# Mutating a minibinder against a Thermoprotei metallopeptidase domain

The surface covered by this binder ran from a lysine-bearing loop, along an exposed strand with an arginine and a tryptophan, to a greasy patch on a helix, with several histidines off to one side. It belongs to a putative phage metallopeptidase domain-containing protein from Thermoprotei.

Target sequence: MIKYVRSRDGEDLLRDIVIILGLDYINLDRVRVVYSYGAKSKAIARIWAVPKIVIETFNLEPLYVIELVSERFDRLSNEDKIKVMIHEILHIPYKFSGGLRAHGRKVNSREVNKLYKKYIKLKEKRI

Starting minibinder, 90 residues: NDEDDANAEEELEGVEEDEAEDLFEAVRQFVRSPLFKRVLEIRGPETTTVEFLAPDSIVDEEGNQDYGYRITVDVSKEGRILRMRIRQLN

In silico complex, binder last:
Amino acid sequence: MIKYVRSRDGEDLLRDIVIILGLDYINLDRVRVVYSYGAKSKAIARIWAVPKIVIETFNLEPLYVIELVSERFDRLSNEDKIKVMIHEILHIPYKFSGGLRAHGRKVNSREVNKLYKKYIKLKEKRI
Amino acid sequence: NDEDDANAEEELEGVEEDEAEDLFEAVRQFVRSPLFKRVLEIRGPETTTVEFLAPDSIVDEEGNQDYGYRITVDVSKEGRILRMRIRQLN
């Protein structure tokens, strides 16, 4: 029912945000972005930590997949697309240690807006 | 398969039906994947429990709260889903 397709555009945006904001703890080789098609929920995006049982069974390092729900994400303005991506990135722990931060002090709309303003300011200096 | 779906125990806590349906479908695709079949082959237990954390980015009309989910799936050694539970974290 739900189809997943790798999002090169989403990965380019992720890379741009990580680089401009200086989020050095993010290992871009271990984060992938996909579009999903056929979702019925109100979700705009999700981040999945690859389950610990898979990581441990294959002796891997932590892996993440950011899902962009095409039915809702594609309609967003560029500003909102950036904010949604920042929000998903904030779920990744600073040590890149596996697992996900819950919503709260570090993952909320206030922090997302703060980082978005910083991102825009830094990107404008490159002109 | 059909019998796994007919007999699987589903438990929801704080999750809307459309969201649960999407999350369960993603979990079913994962459990049926060649990757997870290799996990079952390597580990070999009678029952395997998989936990997913999948915070959603939902912005309500109040402009706030995203909902996160913990999903727990119990799978037999044959790859049959015995139970799926979704709990909202917020």
């Amino acid at each position: 029912m739900i189809k997943y397709v790798r999002s090169r555009d989403g990965e380019d945006l992720l890379r741009d945000i990580v680089i401009i904001l200086g989020l050095d703890y993010i290992n871009l080789d271990r984060v992938r972005v996909v579009y999903s098609y056929g979702a019925k929920s109100k979700a705009i995006a999700r981040i999945w930590a690859v389950p610990k049982i898979v990581i441990e069974t294959f002796n891997l390092e932590p892996l993440y997949v950011i899902e962009l729900v095409s039915e809702r994400f594609d309609r967003l303005s560029n500003e909102d697309k950036i904010k949604v991506m920042i929000h998903e990135i904030l779920h990744i722990p600073y040590k890149f240690s596996g697992g996900l931060r819950a919503h709260g002090r570090k993952v909320n709309s206030r922090e997302v807006n703060k980082l978005y303003k910083k991102y825009i300011k830094l990107k404008e200096k490159r002109i | 398969n059909d019998e796994d779906d007919a007999n699987a125990e589903e438990e929801l806590e704080g999750v809307e039906e459309d969201e649960a349906e999407d999350l369960f479908e993603a979990v079913r695709q994962f459990v049926r994947s060649p990757l997870f079949k290799r996990v079952l082959e390597i580990r070999g237990p009678e029952t395997t429990t998989v936990e997913f954390l999948a915070p959603d980015s939902i912005v309500d009309e109040e402009g706030n709260q995203d909902y996160g989910y913990r999903i727990t799936v119990d799978v037999s050694k044959e790859g049959r889903i015995l139970r799926m539970r979704i709990r909202q974290l917020n």

Nothing was measured in a lab: all structures and effects on binding came from computer predictions.

In the starting model, the binder's second helix lay against target Lys40, Ser41, Arg46 and Trp48. Its third helix covered target Ile53, Val54, Thr57 and Phe58, and its second strand paired with the target's exposed strand. Each mutant was made from, and compared with, the working design, meaning the best sequence up to that point.

## Aspartate in place of Glu21

Glu21, on the binder's second helix, leaned against target Lys40 and formed a salt bridge with it. Shortening it to aspartate left predicted binding about the same. Asp21 gave up the packing but held the salt bridge, so the extra reach seemed unnecessary. The working design kept glutamate.

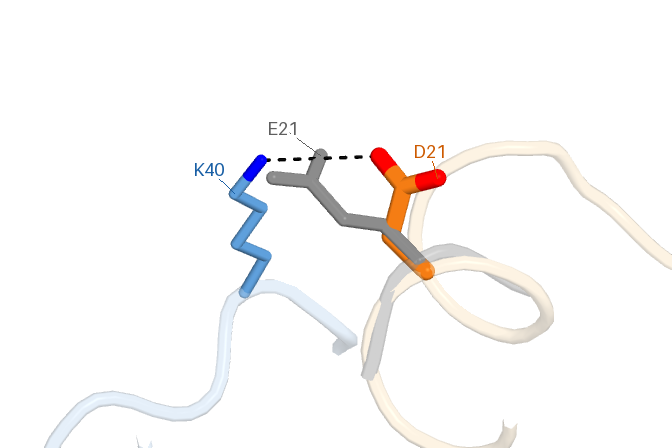
Aspartate (orange) in place of binder Glu21 (gray), with target Lys40 in blue. In every panel, a dashed line is a polar contact in that particular model; the text follows the consensus of the predictions, so the two can differ.

## Isoleucine in place of Phe52

From the binder's second strand, Phe52 touched target Trp48 and Pro51. With isoleucine there, predicted binding hardly moved, and the mutation was set aside. The branched side chain met Trp48 but not Pro51, suggesting that a smaller hydrophobic group could do much of the ring's job.

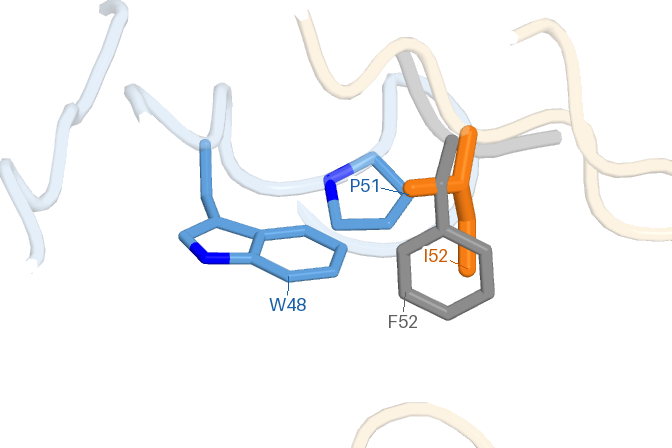
Isoleucine in place of binder Phe52, beside target Trp48 and Pro51.

## Tyrosine in place of Phe52

Tyrosine added a hydroxyl to the same binder ring that rested on target Trp48 and Pro51. Predicted binding was essentially unchanged. Tyr52 preserved both contacts, and its hydroxyl apparently neither helped nor got in the way. Phenylalanine stayed.

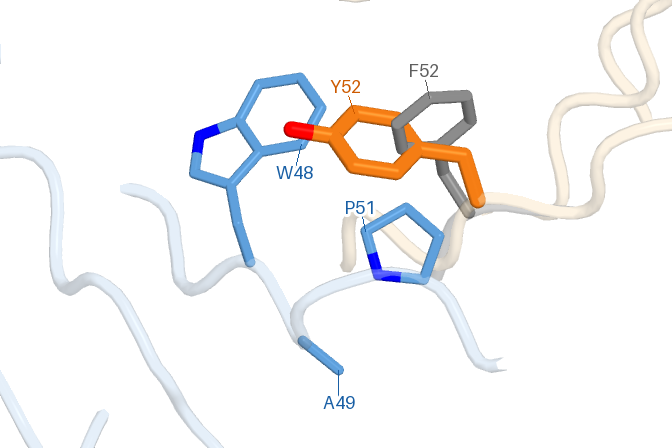
Tyrosine in place of binder Phe52, with target Trp48, Ala49 and Pro51.

## Glutamine in place of Asp66

Asp66, on the binder's third strand, sat against target His87 and hydrogen-bonded to it. The longer, neutral glutamine made no real difference to predicted binding and was not kept. The His87 contacts gave way to a backbone hydrogen bond with target His103, so a negative charge here appeared dispensable.

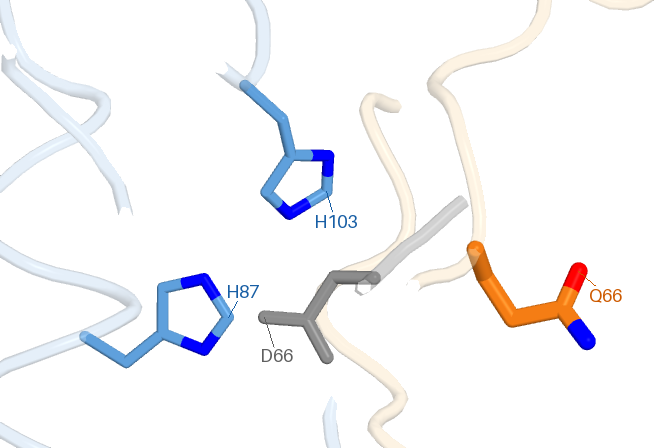
Glutamine in place of binder Asp66, with target His87 and His103.

## Glutamate in place of Asp22

Asp22, on the binder's second helix, nestled against target Ile2, Ala39 and Lys40. It hydrogen-bonded to the backbone of Lys40 and Ser41 and to the Ser41 side chain, and made a salt bridge with target Arg46. Glutamate lengthened it by one carbon.

Predicted binding was far weaker, and the mutant was dropped. Glu22 retained the packing and the bonds to the backbone, but lost the Ser41 side chain and Arg46. Nearby, binder Asp18 came away from Ser41, and binder Glu21 lost its packing and salt bridge with Lys40. Since the charge was the same, geometry was the likely cause: the short aspartate could reach loop and arginine together, and the longer glutamate apparently could not.

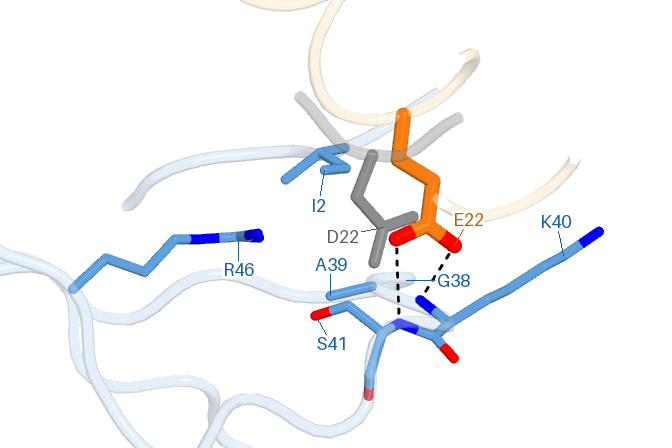
Glutamate in place of binder Asp22, with target Ile2, Ala39, Lys40, Ser41 and Arg46.

## Glutamate in place of Asp18

One helical turn earlier, binder Asp18 lay against target Lys40 and Ser41. Lengthening this acid left predicted binding level. Glu18 touched the same residues. Elsewhere, binder Arg43 reached target Thr57 and binder Asp56 reached target His91 and His103, while binder Glu21 lost its packing with Lys40. These shifts seemed to add up to little, and aspartate remained.

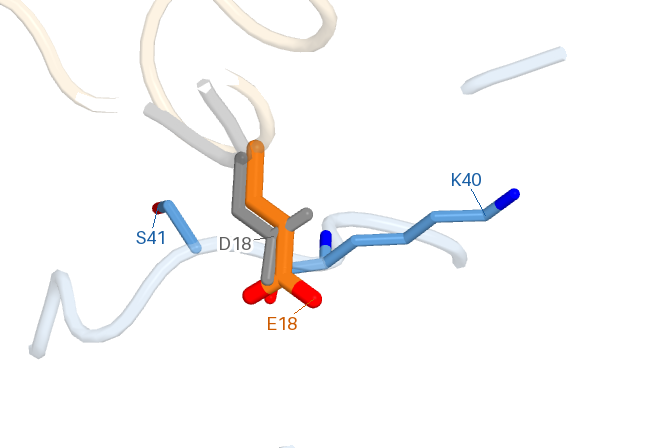
Glutamate in place of binder Asp18, next to target Lys40 and Ser41.

## Tryptophan in place of Asp66

This mutation put a bulky aromatic group where binder Asp66 had bonded to target His87. Predicted binding came out much as before. Trp66 lay against target His87 and His103 and hydrogen-bonded to Ser109. There was evidently room for it, but the new contacts may only have replaced the old. It was not adopted.

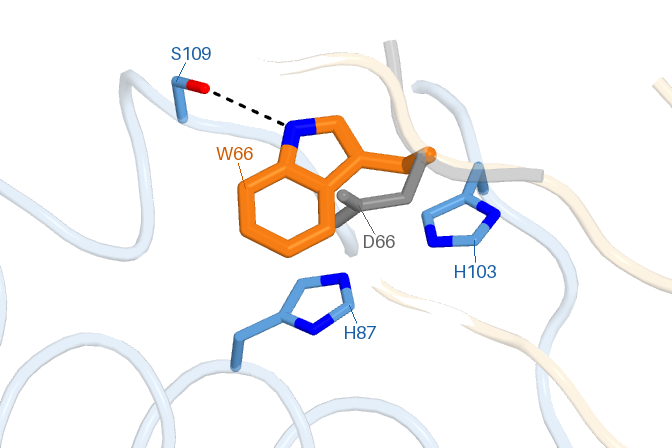
Tryptophan in place of binder Asp66, with target His87, His103 and Ser109.

## Aspartate in place of Glu51

Glu51, on the binder's second strand, only grazed target Pro51. Aspartate had no appreciable effect on predicted binding and was passed over. It too just brushed Pro51, as might be expected of a side chain with little part in the interface.

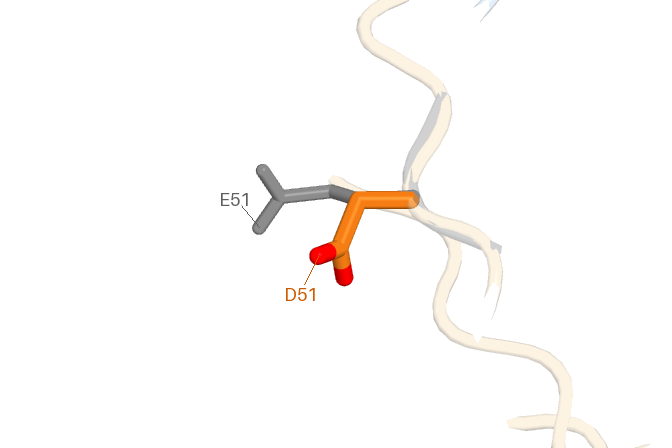
Aspartate in place of binder Glu51, with no target residue near enough to be drawn.

## Glutamate in place of Asp66

Glutamate preserved the charge of binder Asp66, the partner of target His87, on a longer arm. Predicted binding held steady, so aspartate stayed. Glu66 touched target His87 and His103 without the original hydrogen bond, and binder Asp56 gained a backbone hydrogen bond to His103. Together with glutamine and tryptophan, this pointed to a position tolerant of both size and charge.

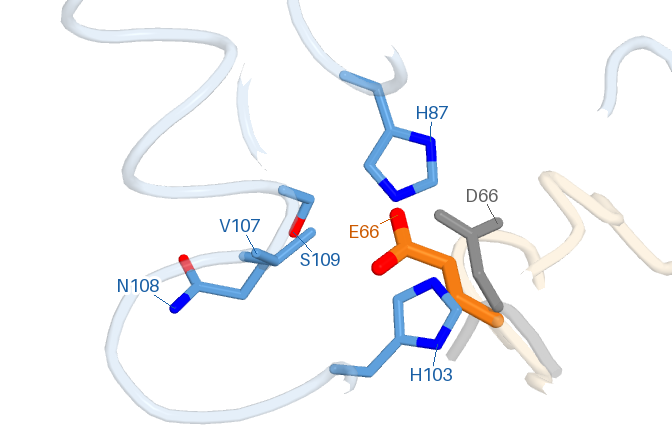
Glutamate in place of binder Asp66, with target His87, His103, Val107, Asn108 and Ser109.

## Glycine in place of Asp56

Asp56, on the binder's second strand, rested on target Arg46 and formed a salt bridge with it. Glycine removed the side chain altogether. The mutant's predicted binding was about the same, and it was not carried forward. Gly56 made only glancing contact with target Ala45, Arg46, His87, Glu88 and His91. Perhaps this salt bridge mattered little because Arg46 had another partner in binder Asp22.

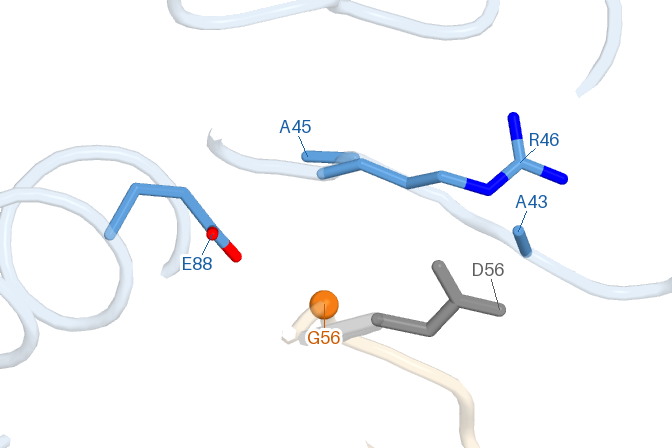
Glycine in place of binder Asp56, with target Ala43, Ala45, Arg46 and Glu88.

## Methionine in place of Leu35

Leu35, on the binder's third helix, met target Phe58 in the greasy patch. Predicted binding was no stronger or weaker to speak of with methionine. The flexible chain touched target Val54 as well as Phe58, and binder Val59 picked up target Val84. Leucine probably covered this spot well enough already, and it was retained.

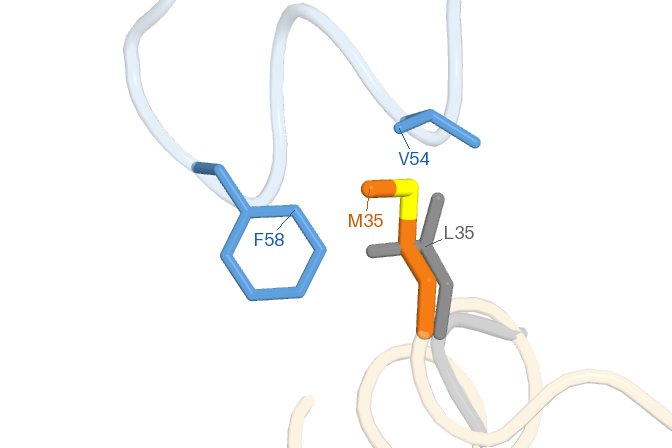
Methionine in place of binder Leu35, beside target Val54 and Phe58.

## Leucine in place of Ile58

Ile58, on the binder's second strand, contacted target Lys42. Swapping it for its isomer did little to predicted binding. Leu58 spread across target Lys42, Ala43 and Ile44, and binder Arg43 reached target Thr57. The contacts did not explain why wider coverage brought no gain. Isoleucine stayed.

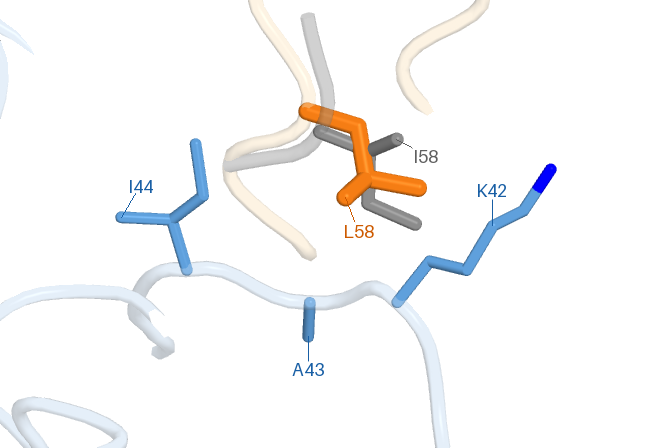
Leucine in place of binder Ile58, with target Lys42, Ala43 and Ile44.

## Threonine in place of Asn90

Asn90, at the binder's C terminus, made only faint contact with target His103. Threonine gave similar predicted binding and was left behind. Its contact with His103 was just as slight, so the position was probably too peripheral for this swap to matter.

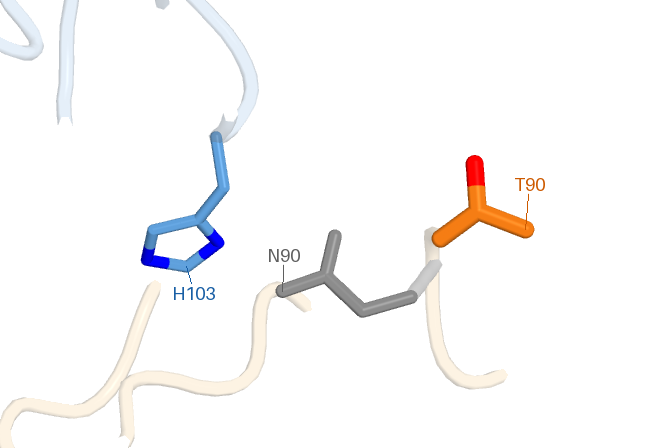
Threonine in place of binder Asn90, near target His103.

## Valine in place of Ala54

Ala54, on the binder's second strand, offered just a methyl group to target Trp48. With valine, predicted binding was stronger, and this mutant became the working design.

Binder Val54 touched target Arg46 as well as Trp48, although binder Asp18 lost contact with target Ser41. Arg46 and Trp48 project from the same face of their strand, and valine plausibly filled spare room beside the arginine's hydrocarbon stem and the tryptophan ring. Its branched shape also suits a strand.

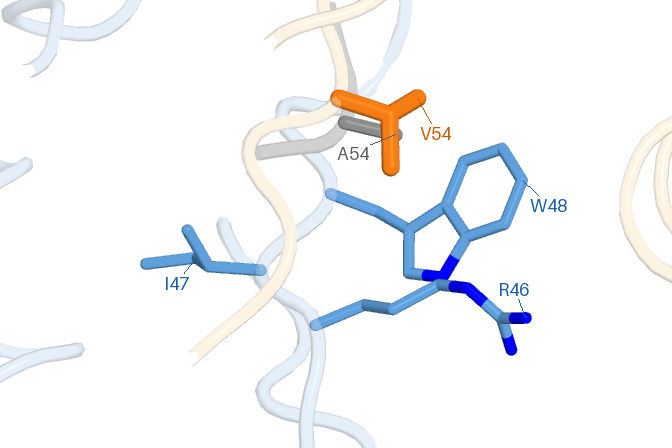
Valine in place of binder Ala54, with target Arg46, Ile47 and Trp48.

## Tyrosine in place of Pro55

In the new working design, neighbouring binder Pro55 touched target Ile47, His91 and Leu100. Tyrosine made predicted binding stronger and was carried forward along with the valine.

Tyr55 lay against target His91, Leu100 and Ala102 and made a main-chain hydrogen bond with Ile47. Binder Leu53 gained a main-chain bond to target Ala49, while binder Asp56 and Asp66 settled against target Ala43 and His87, respectively. Proline lacks a backbone NH and fits strands poorly, so more regular pairing may have helped, as may the larger ring. The Ile47 bond alone was an unlikely explanation, since proline had also made one in the starting model.

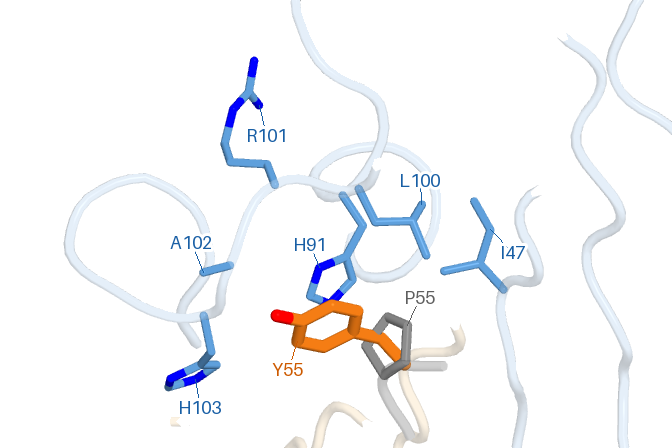
Tyrosine in place of binder Pro55, with target Ile47, His91, Leu100 and Ala102.

## Arginine in place of Ser57

Binder Ser57 paired through its backbone with target Ile44 and Ala45 and hydrogen-bonded to Glu88. The much larger arginine left predicted binding roughly where it was. Arg57 maintained the pairing but exchanged Glu88 for contact with target Val84 and His87, including a hydrogen bond to the histidine. Binder Asp56 also slipped off target Ala43. It looked like an even trade, and serine remained.

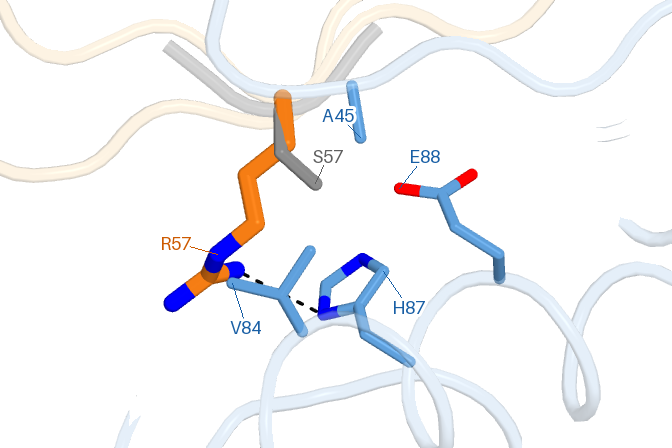
Arginine in place of binder Ser57, with target Ala45, Val84, His87 and Glu88.

## Methionine in place of Leu53

Binder Leu53 held target Ala49 through a hydrogen bond between backbones. No meaningful change in predicted binding followed the switch to methionine, so leucine was kept. Met53 made the same bond, suggesting that this position contributed mainly through its main chain.

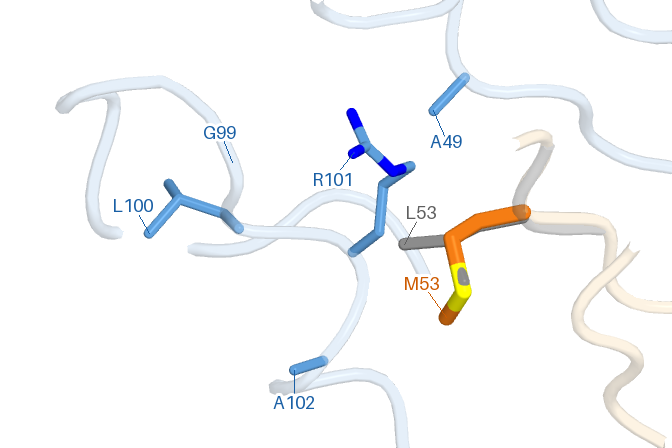
Methionine in place of binder Leu53, with target Ala49 and Gly99 through Ala102.

## Tyrosine in place of Val54

Binder Val54 sat against target Arg46 and Trp48, and tyrosine put a much bigger group there. Predicted binding became weaker, and valine stayed. Tyr54 still touched both residues, but binder Leu23 lost target Arg46 and binder Phe30 lost target Pro51. The ring may have overfilled a space that alanine underfilled, nudging the binder's second helix away.

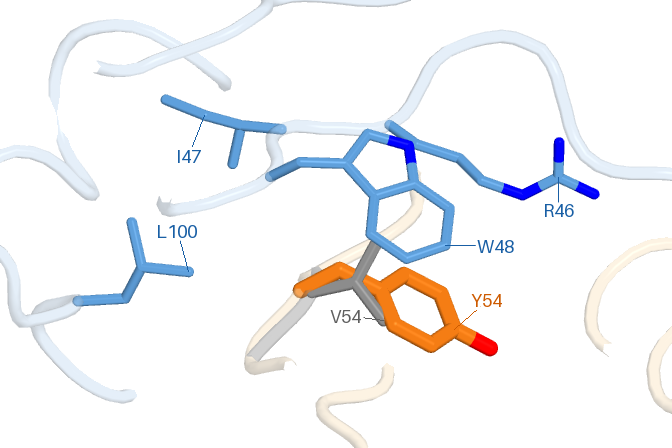
Tyrosine in place of binder Val54, with target Arg46, Ile47, Trp48 and Leu100.

## The resulting design

The best design carried valine in place of Ala54 and tyrosine in place of Pro55. Its predicted binding was far stronger than that of the starting design, and its interface was modelled with confidence.

Final sequence: NDEDDANAEEELEGVEEDEAEDLFEAVRQFVRSPLFKRVLEIRGPETTTVEFLVYDSIVDEEGNQDYGYRITVDVSKEGRILRMRIRQLN

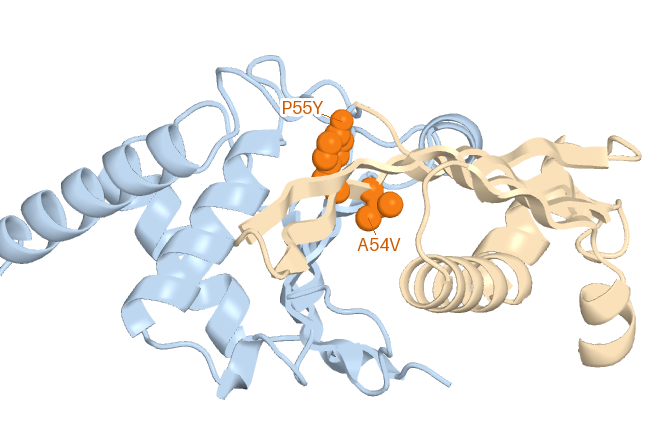
The whole final complex, with the target pale blue, the binder pale orange, and binder Val54 and Tyr55 as orange spheres.

## What this target wants from a binder

The predictions favored a binder strand paired with target Ile44 to Ala49 through the backbones of binder positions 53, 55 and 57. Both gains came on this strand. At binder position 54, facing target Arg46 and Trp48, a medium-sized hydrophobic valine did better than alanine or tyrosine. At 55, tyrosine against target His91, Leu100 and Ala102 was preferred to proline.

They also favored a short acid at binder position 22, where aspartate tied the target's Lys40 and Ser41 loop to Arg46. Hydrophobic side chains covered much of the rest: binder positions 52 and 35 accepted the similar residues tried, while binder Leu23, Phe30, Val39 and Ile42 lined the surface from target Trp48 to Phe58 but were never varied.

Mutations at binder positions 18, 21, 51, 53, 56, 57, 58, 66 and 90 made little predicted difference, even when they added contacts. The choices the predictions argued against were a longer acid at 22, a bulky ring at 54 and proline at 55.